# Mutating an antibody Fv against an acyl carrier protein

The target is an acyl carrier protein from Actinomycetota: MNRSPTMPVPTNTEVLQAIREELDAIKVPGAQEATEDQTWQDLDVDSLDLVELVKALEDRFGVAIADGRLKAIKTVGDAVALVQELAAEGAVA

The starting Fv, its heavy chain (HC) and light chain (LC) each numbered sequentially: VH: QVQLVQSGAEVKKPGASVKVSCKASGYTFTSYSMHWVRQAPGQGLEWMGYIFPAVGNTKYNEKFKGKATMTSDTSASTAYMELSSLRSDDTAVYYCARYRVSGPIAFDYWGQGTTVTVSS VL: DIVMTQSPSTLSASVGDRVTITCKASQSDDLFLAWYQQKPGKAPKLLISDASTLASGVPSRFSGSGSGTEFTLTISSLQPDDFATYFCQQSSAYPYTFGQGTKLEIK

Predicted structure:
């Protein structure tokens, strides 16, 4: 019932798998094989898709990703790192 | 209070290596990425990259890949940056800085800087 | 890389003057823009985050504004303590980049 507000920082595997699931949900070919070094262009993810992915990550991990952060998220790995960093900052807030 | 205390000045010859430390106190070390910024004599500031201690991942400015290696020791709340194959144009002051990824988004605390001088 | 260009490079002004420093980005319309003050031999000090948010302990004579690719730092009434070099910095895209600096000299 009472969830701890100090959740551990999600692992690379946890965030990567969440990204793969969201890419699959929006019908990106090869979603389940996505790797951290792939760009959104490599995956044919457009700006609307990226916004949807970001919202899904916010909801799943309880983080807030400001709209201006999207330009810093060029690869799948950038998204993984940002989620982890935001979670870590939120854990001390 | 947040404090970043860096190791002392270094004088090195070309081809040597140097390892600069940045000891953090007054906050949870693993909750923030630690960035490195250099300032060559009479010049502006140049972002080198970061380490995120909770995971150990790094990101480098492409200019410094192969030159800089960033590590951390979470038990000592200390970040390190090693510079290899030093050349005279690596002479600079090197700063560590704590970075916020949520508001306020900025380098909110800086170390005092470590002067690295490379001369023959 | 996003190139941050400051103007002017050097500014001379008298105590009590209103001064404005500009910072222009080569691209991007959604920058996380910060301003720093650096005095000789010292580390930079955060003044402004998110283009306009004053950092804790910074005097209210400092203000920031701007959006898109153009930003300004304003000192409403220049004080002797304001002699320093000022840098803008973006952290919206890797690599993070700084402006080349503006040296503020007090007459």
């Amino acid at each position: 019932m009472n969830r701890s507000p100090t959740m551990p920082v999600p692992t690379n595997t946890e965030v990567l798998q969440a990204i793969r699931e969201e890419l699959d949900a929006i019908k990106v070919p090869g979603a389940q094989e996505a790797t951290e070094d792939q760009t959104w262009q490599d995956l044919d993810v457009d700006s609307l898709d990226l916004v949807e992915l970001v919202k899904a990550l916010e909801d799943r991990f309880g983080v807030a990703i400001a709209d201006g952060r999207l330009k810093a998220i060029k690869t799948v790995g950038d998204a993984v790192a940002l989620v982890q960093e935001l979670a870590a900052e939120g854990a001390v807030a | 209070q947040v404090q970043l205390v860096q190791s002392g000045a270094e004088v090195k010859k070309p081809g040597a290596s140097v390892k600069v430390s940045c000891k953090a106190s007054g906050y949870t070390f693993t909750s923030y990425s630690m960035h490195w910024v250099r300032q060559a004599p009479g010049q502006g500031l140049e972002w080198m990259g970061y380490i995120f201690p909770a995971v150990g991942n790094t990101k480098y400015n492409e200019k410094f890949k192969g030159k800089a290696t960033m590590t951390s020791d979470t038990s000592a709340s200390t970040a390190y940056m090693e510079l290899s194959s030093l050349r005279s144009d690596d002479t600079a002051v090197y700063y560590c800085a704590r970075y916020r990824v949520s508001g306020p988004i900025a380098f909110d605390y800086w170390g005092q800087g470590t002067t690295v001088t490379v001369s023959s | 890389d996003i190139v941050m260009t400051q103007s002017p490079s050097t500014l001379s002004a008298s105590v009590g003057d209103r001064v404005t420093i500009t910072c222009k980005a080569s691209q991007s319309d959604d920058l996380f823009l910060a301003w720093y003050q650096q005095k000789p031999g010292k580390a930079p000090k955060l003044l402004i985050s998110d283009a306009s948010t004053l950092a804790s302990g910074v005097p209210s004579r400092f203000s920031g504004s701007g959006s898109g690719t153009e930003f300004t730092l304003t000192i409403s009434s220049l004080q002797p303590d304001d002699f320093a070099t000022y840098f803008c910095q973006q952290s919206s895209a890797y690599p993070y980049t700084f402006g080349q600096g503006t040296k503020l000299e007090i007459k």

All structures and changes in binding here are computed predictions, not measurements.

## Mutant 1

LC Phe32 to Leu replaces a CDR-L1 ring lying against target Ala66, Gly68 and Arg69. Scoring the mutation suggests better binding, and it joins the baseline.

Leucine keeps target Gly68 and Arg69 but lets go of Ala66. Nearby, the LC Ser91 backbone gains a hydrogen bond to target Arg69, and LC Ser92 gains one to the target Gly68 backbone. The smaller side chain may let CDR-L3 settle closer.

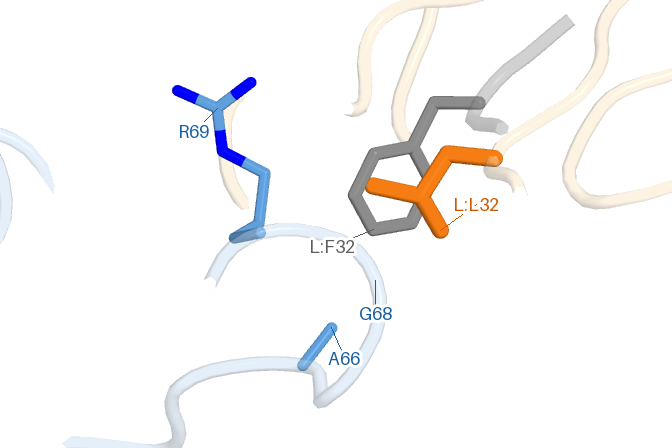
LC Phe32 (gray) to Leu (orange), with target Ala66, Gly68 and Arg69 (blue). Here and below, any dashes link polar atoms that lie close in one sampled model; the text counts only contacts that most of the models share.

## Mutant 2

HC Asn57 to Arg, in CDR-H2, comes with HC Ile105 to Tyr, in CDR-H3. The old residues only graze target Ala81 and Ala66, respectively. The prediction for the pair: a better binder, and both are carried forward.

The arginine rests on target Ala81 and hydrogen-bonds to Gln84, while the tyrosine covers Ala66. Both larger side chains seem to close gaps, though their contributions cannot be separated.

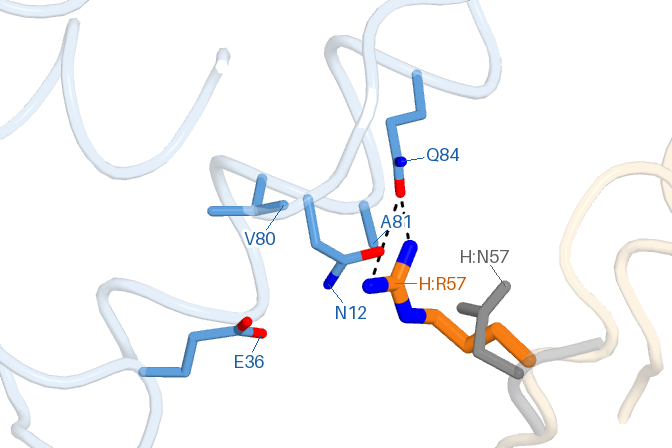
HC Asn57 to Arg, with target Glu36, Ala81 and Gln84.

## Mutant 3

HC Thr30 to Ala and HC Ser31 to Gln alter CDR-H1. The threonine skims target Ala88; the serine hydrogen-bonds to that residue's backbone and meets Val92. Should both be adopted, the target is expected to be held about as tightly, so the baseline stands.

Glutamine preserves the hydrogen bond and shifts its packing from target Val92 to Ala88, apparently an even trade. Alanine makes no lasting contact.

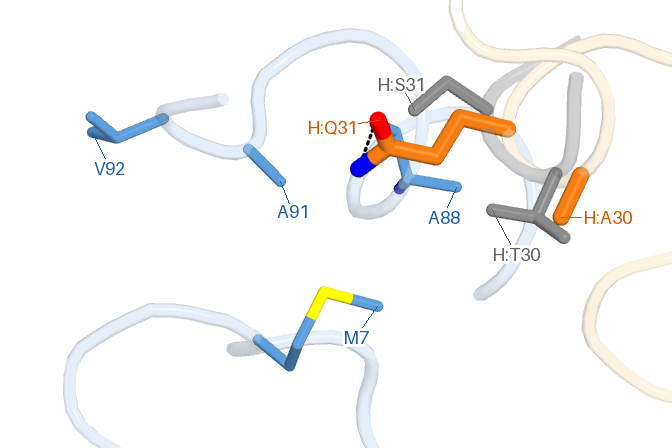
HC Ser31 to Gln and HC Thr30 to Ala, near target Ala88, Ala91 and Val92.

## Mutant 4

HC Ser31 to Asn changes only the serine, with its bond to the target Ala88 backbone and its contact with Val92. Scoring suggests essentially unchanged binding, and the serine stays.

Asparagine lies against both target residues but lacks the hydrogen bond, which may therefore be worth little or be offset by packing.

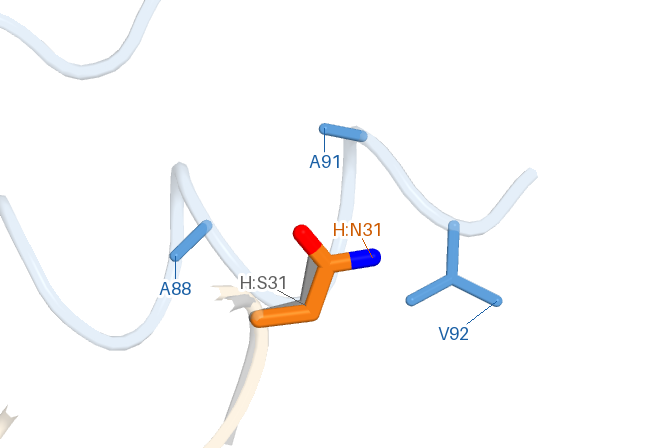
HC Ser31 to Asn, beside target Ala88, Ala91 and Val92.

## Mutant 5

This mutant combines HC Thr30 to Asp, HC Tyr105 to Asp and LC Asp29 to Asn. In the baseline, the threonine grazes target Ala88, the tyrosine covers Ala66, and the aspartate's backbone hydrogen-bonds to Lys71. The modelled result: a worse binder, which is set aside.

HC Asp30 finds no stable partner, HC Asp105 and LC Asn29 scarcely reach the target, and LC Tyr94 loses a hydrogen bond to target Arg69. Trading a ring for a short carboxylate beside a methyl group is a plausible cause, but it is not isolated.

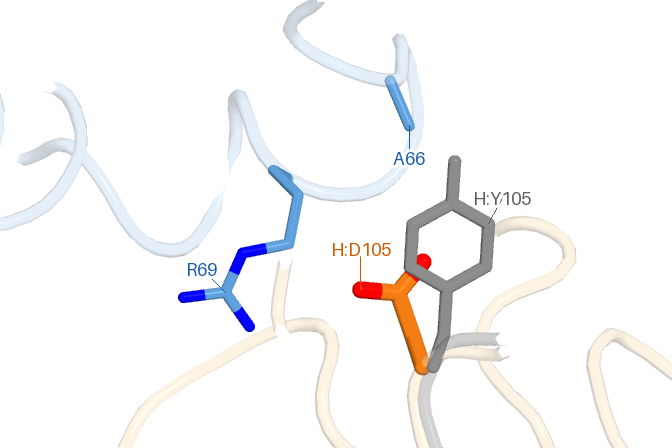
HC Tyr105 to Asp, with target Ala66 and Arg69.

## Mutant 6

HC Ser31 to Glu is paired with HC Arg57 to Lys. The serine engages target Ala88 and Val92, the arginine Ala81 and Gln84. Should these be adopted, the predicted grip will be much the same; neither is kept.

Both new side chains make only glancing contacts, and CDR-H1 releases target Val92. HC Phe52 and HC Arg100 gain contacts with target Glu89, which may compensate.

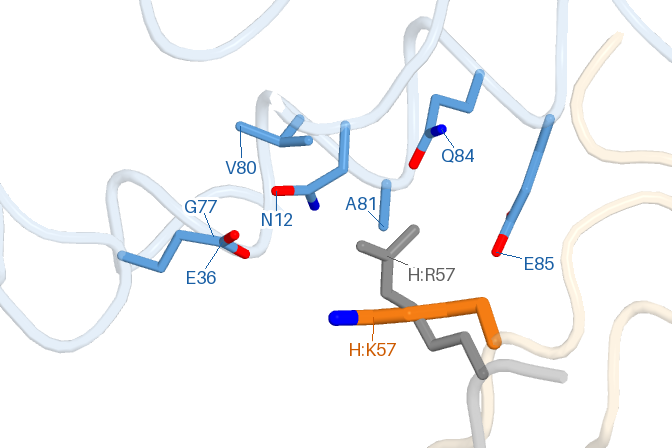
HC Arg57 to Lys, among target Glu36, Ala81, Gln84 and Glu85.

## Mutant 7

The mutations are HC Val55 to Ala, HC Tyr99 to Phe and LC Ala93 to Asp. The valine brushes target Gln84, the tyrosine brushes Arg69 and Glu89, and the alanine, in CDR-L3, sits against Lys71. Scoring the three suggests better binding, and all enter the baseline.

LC Asp93 still meets target Lys71 and adds a salt bridge to Lys74. Neither new HC residue makes much contact, although HC Arg100 gains a salt bridge to target Glu89. A carboxylate beside two lysines is an attractive explanation, but the credit may be shared.

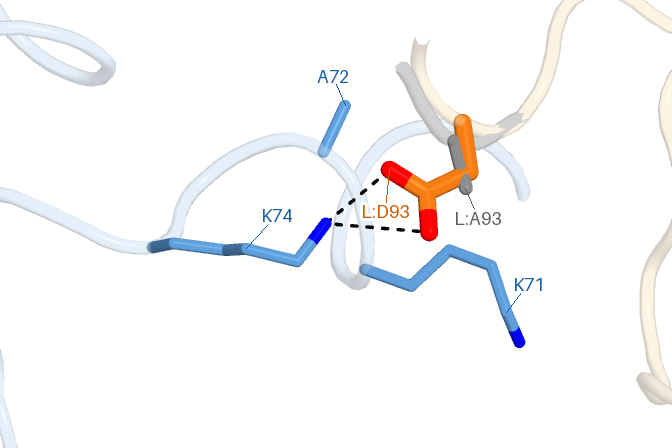
LC Ala93 to Asp, with target Lys71, Ala72 and Lys74.

## Mutant 8

HC Val101 to Ile accompanies LC Ser28 to Arg. The valine, in CDR-H3, nestles against target Glu85, Leu86 and Glu89, its backbone hydrogen-bonded to Glu89; the serine has no regular partner. The computed outcome: no real change in binding, and no new baseline.

Isoleucine retains those contacts and also reaches target Arg69 and Leu82, while the new arginine stays unengaged. Valine may already supply the packing that matters.

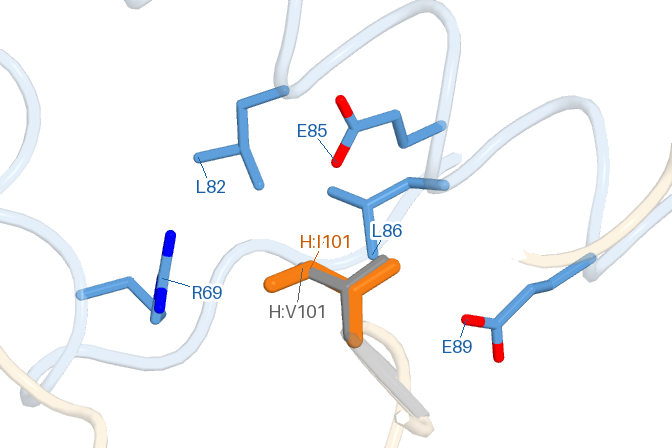
HC Val101 to Ile, among target Arg69, Leu82, Glu85, Leu86 and Glu89.

## Mutant 9

HC Val101 to Ile now comes with HC Thr28 to Asn. The valine lies on target Glu85, Leu86 and Glu89, the threonine on Val92. Should this pair be adopted, the target is predicted to be held about equally well, so both are dropped.

Asparagine keeps target Val92, and isoleucine again adds Arg69 and Leu82. The extra carbon appears to fit without bringing a benefit.

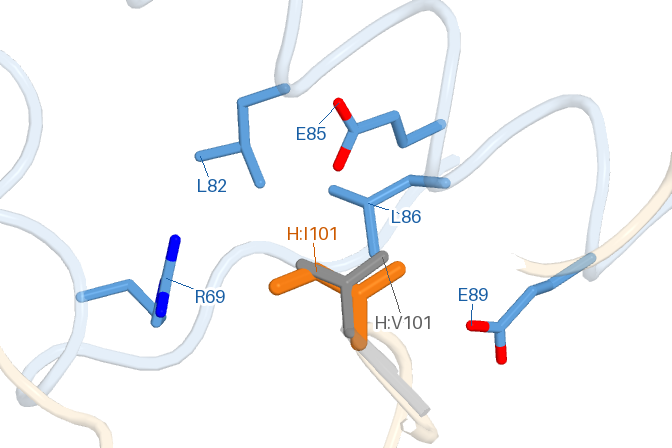
HC Val101 to Ile, facing target Arg69, Leu82, Leu86 and Glu89.

## Mutant 10

Here HC Phe52 to Lys joins LC Ser28 to Gln and LC Asp93 to Gln. The CDR-H2 phenylalanine spans target Gln84, Glu85 and Ala88, the serine is free, and the aspartate meets Lys71 and pairs with Lys74. Scoring suggests far poorer binding, and the baseline is retained.

No reliable complex emerges, so new contacts cannot be read. Removing both a ring from the helix face and a salt bridge could explain the drop.

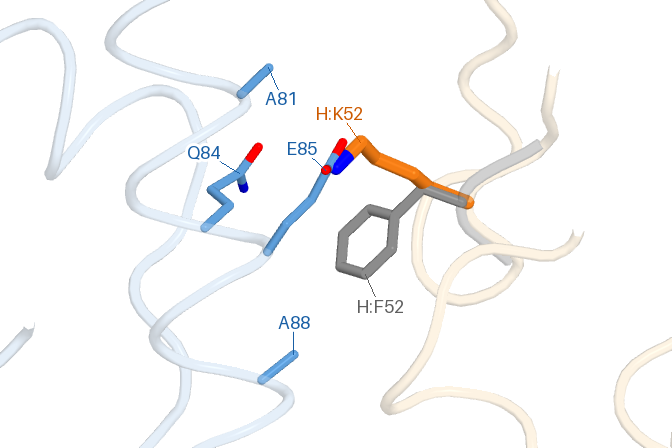
HC Phe52 to Lys, overlaid on the baseline pose by target Gln84, Glu85 and Ala88.

## Mutant 11

HC Phe99 to Tyr and HC Tyr105 to Ile restore the starting CDR-H3. The phenylalanine skims target Arg69 and Glu89, and the outgoing tyrosine covers Ala66. The prediction for this reversal: a worse binder, not taken forward.

HC Tyr99 hydrogen-bonds to target Arg69, but LC Tyr94 stops doing so. HC Ile105 hardly reaches target Ala66, and LC Leu32 loses it too. Together with mutant 5, this hints that the HC Tyr105 ring supports the neighboring LC contacts, though neither mutant tests it alone.

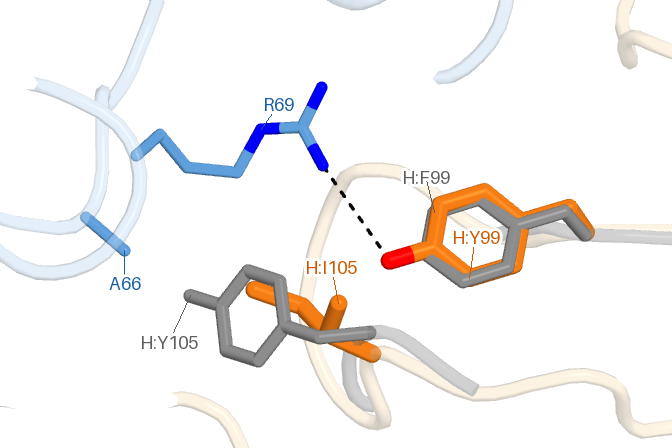
HC Phe99 to Tyr and HC Tyr105 to Ile, with target Ala66 and Arg69.

## Mutant 12

HC Phe52 to Trp and HC Val101 to Arg enlarge two residues on the same target helix, the first touching Gln84, Glu85 and Ala88, the second Glu85, Leu86 and Glu89. Should they be adopted, the target is expected to be held far more weakly. Both are discarded.

The Fv cannot be placed with confidence. Either side chain may be too bulky, even with acidic partners near the arginine.

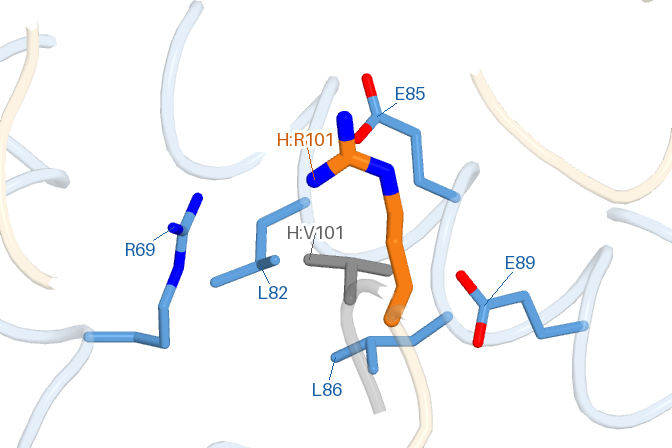
HC Val101 to Arg, overlaid on the baseline pose among target Arg69, Glu85, Leu86 and Glu89.

## Mutant 13

This mutant carries HC Phe52 to His, HC Arg100 to Tyr and LC Ser92 to Val. The phenylalanine covers target Gln84, Glu85 and Ala88, the arginine forms a salt bridge with Glu89, and the serine bonds to the Gly68 backbone and touches Lys71. Scoring suggests much poorer binding, so none is kept.

The modelled pose is too uncertain to interpret. A more polar ring, a lost charge and a lost hydroxyl could each contribute.

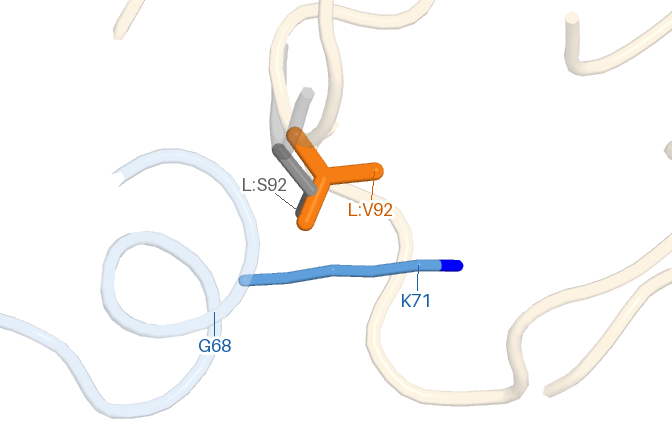
LC Ser92 to Val, with target Gly68 and Lys71.

## Mutant 14

HC Ser102 to Asn changes a CDR-H3 residue that hydrogen-bonds to target Glu89 through both backbone and side chain. The computed verdict: about the same binding, leaving the baseline alone.

Asparagine keeps the backbone bond and exchanges the other for packing against target Leu86 and Glu89, probably at little net cost.

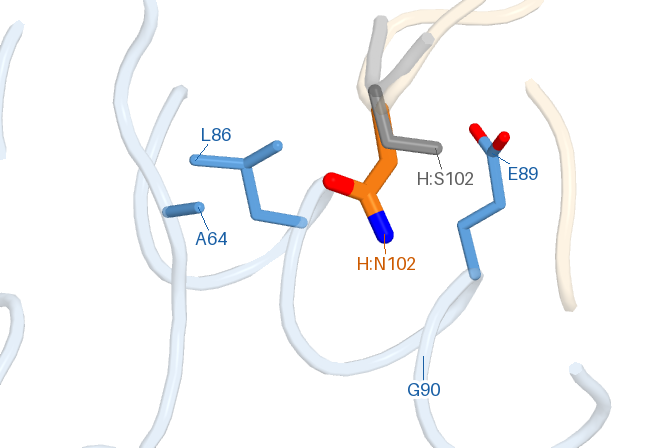
HC Ser102 to Asn, near target Leu86 and Glu89.

## Mutant 15

HC Thr28 to Ile makes the CDR-H1 residue resting on target Val92 more hydrophobic. Should it be adopted, the modelled hold will be about as tight, and threonine remains.

Isoleucine touches target Val92 just as threonine and asparagine do, so this contact seems largely indifferent to polarity.

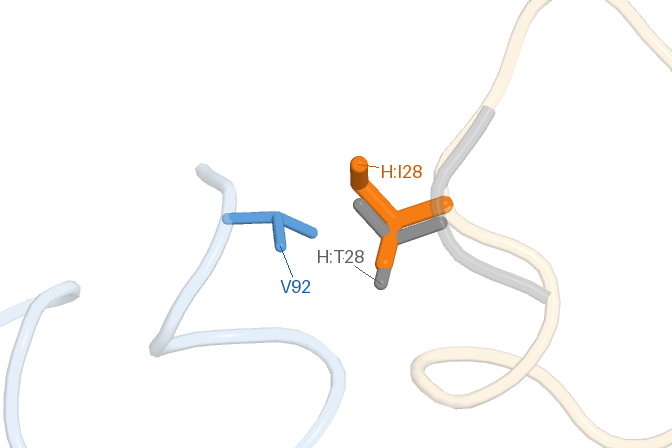
HC Thr28 to Ile, beside target Val92.

## Mutant 16

HC Ser31 to Ile, HC Phe52 to Arg and LC Asp30 to Leu arrive together. On the target, the serine contacts Ala88 and Val92, the phenylalanine Gln84, Glu85 and Ala88, and the aspartate Asp67. Scoring suggests far weaker binding, and the mutant is dropped.

The Fv docks differently. HC Arg52 hydrogen-bonds to target Asn12 and Gln84, pairs with Glu36 and touches Ala81. HC Ile31 lies on target Glu85 and Ala88, and LC Leu30 is disengaged. These contacts apparently cannot make up for the original arrangement.

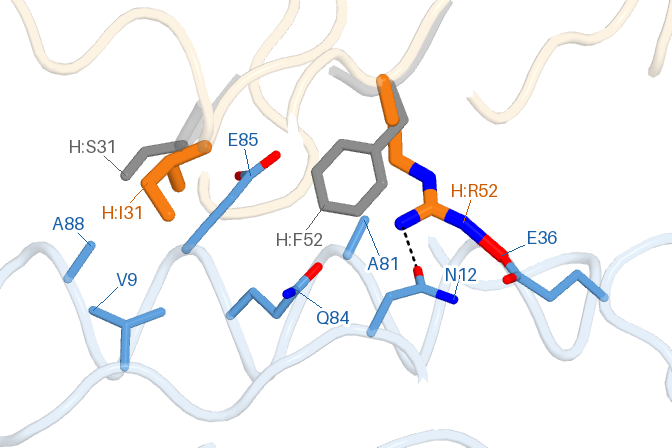
HC Phe52 to Arg and HC Ser31 to Ile, with the baseline Fv overlaid on the new pose near target Asn12, Glu36, Gln84 and Ala88.

## Mutant 17

HC Ser31 to Asn returns on the current baseline, where serine still bonds to the target Ala88 backbone and touches Val92. The prediction: no appreciable change in binding, so it is not adopted.

This time asparagine keeps the hydrogen bond while meeting both target residues. Similar results with and without that bond suggest it is a minor one.

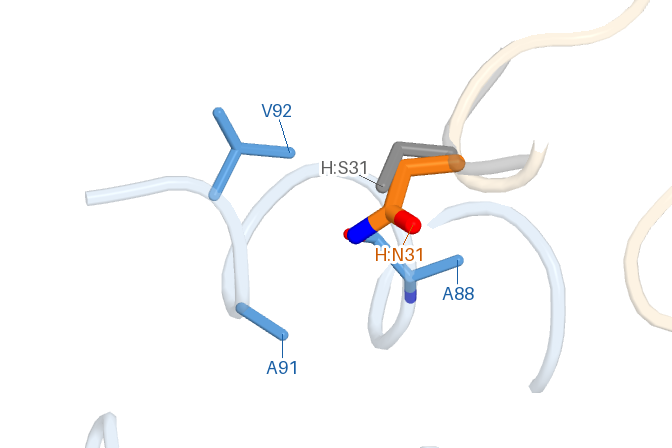
HC Ser31 to Asn, with target Ala88, Ala91 and Val92.

## Mutant 18

HC Ser31 to Asp is combined with LC Asp93 to Ala. The serine engages target Ala88 and Val92, the outgoing aspartate Lys71 and Lys74. Should both be adopted, the target is predicted to be held more weakly, and the baseline stands.

LC Ala93 still touches target Lys71 but cannot pair with Lys74, while HC Asp31 only skims target Ala88 and Glu89. Since a similarly detached HC Glu31 is tolerated in mutant 6, the lost salt bridge is the likelier cause.

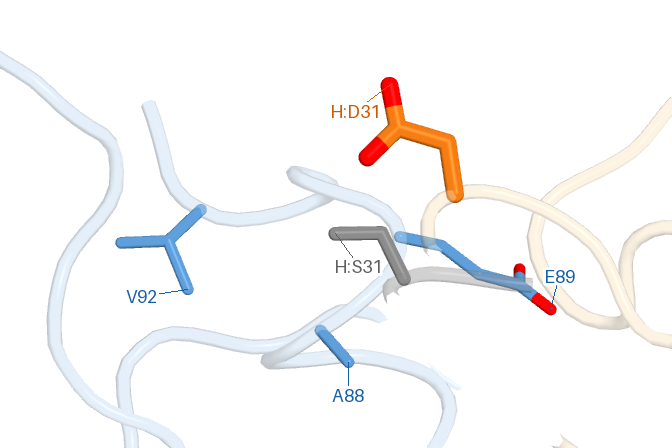
HC Ser31 to Asp, near target Ala88, Glu89 and Val92.

## The final design and what the target favors

Mutant 7 is the best overall, with a confidently modelled interface and far better predicted binding than the start. It carries HC Val55 to Ala, HC Asn57 to Arg, HC Tyr99 to Phe, HC Ile105 to Tyr, LC Phe32 to Leu and LC Ala93 to Asp.

Its sequence: VH: QVQLVQSGAEVKKPGASVKVSCKASGYTFTSYSMHWVRQAPGQGLEWMGYIFPAAGRTKYNEKFKGKATMTSDTSASTAYMELSSLRSDDTAVYYCARFRVSGPYAFDYWGQGTTVTVSS VL: DIVMTQSPSTLSASVGDRVTITCKASQSDDLLLAWYQQKPGKAPKLLISDASTLASGVPSRFSGSGSGTEFTLTISSLQPDDFATYFCQQSSDYPYTFGQGTKLEIK

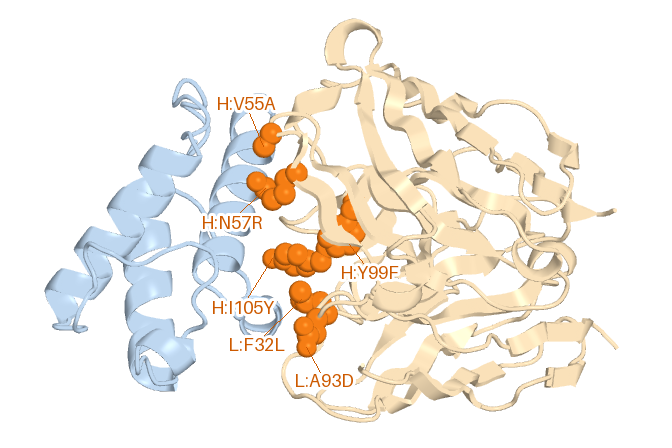
The final complex, with the target pale blue, the Fv pale orange and side chains that differ from the start as orange spheres.

Along the target helix from Ala81 to Glu89, the predictions favor moderately sized hydrophobic side chains, HC Phe52 and valine or isoleucine at HC 101, flanked by polar partners. HC Tyr50 and HC Arg57 serve target Glu85, while HC Arg100 and the CDR-H3 backbone serve Glu89.

From target Ala66 to Lys74, they favor leucine over phenylalanine at LC 32, the only gain traced to a single mutation. Combined mutants also point to a ring at HC 105 over target Ala66 and an acid at LC 93 facing target Lys74, alongside CDR-L3 hydrogen bonds to target Gly68 and Arg69.

HC 28, 31 and 102 accept some variety without predicted gain. The predictions argue against shrinking HC Tyr105, neutralizing LC Asp93 and, above all, disturbing the packing on the helix. Every mutant replacing HC Phe52 fares far worse, although each also carries other mutations that may share the blame.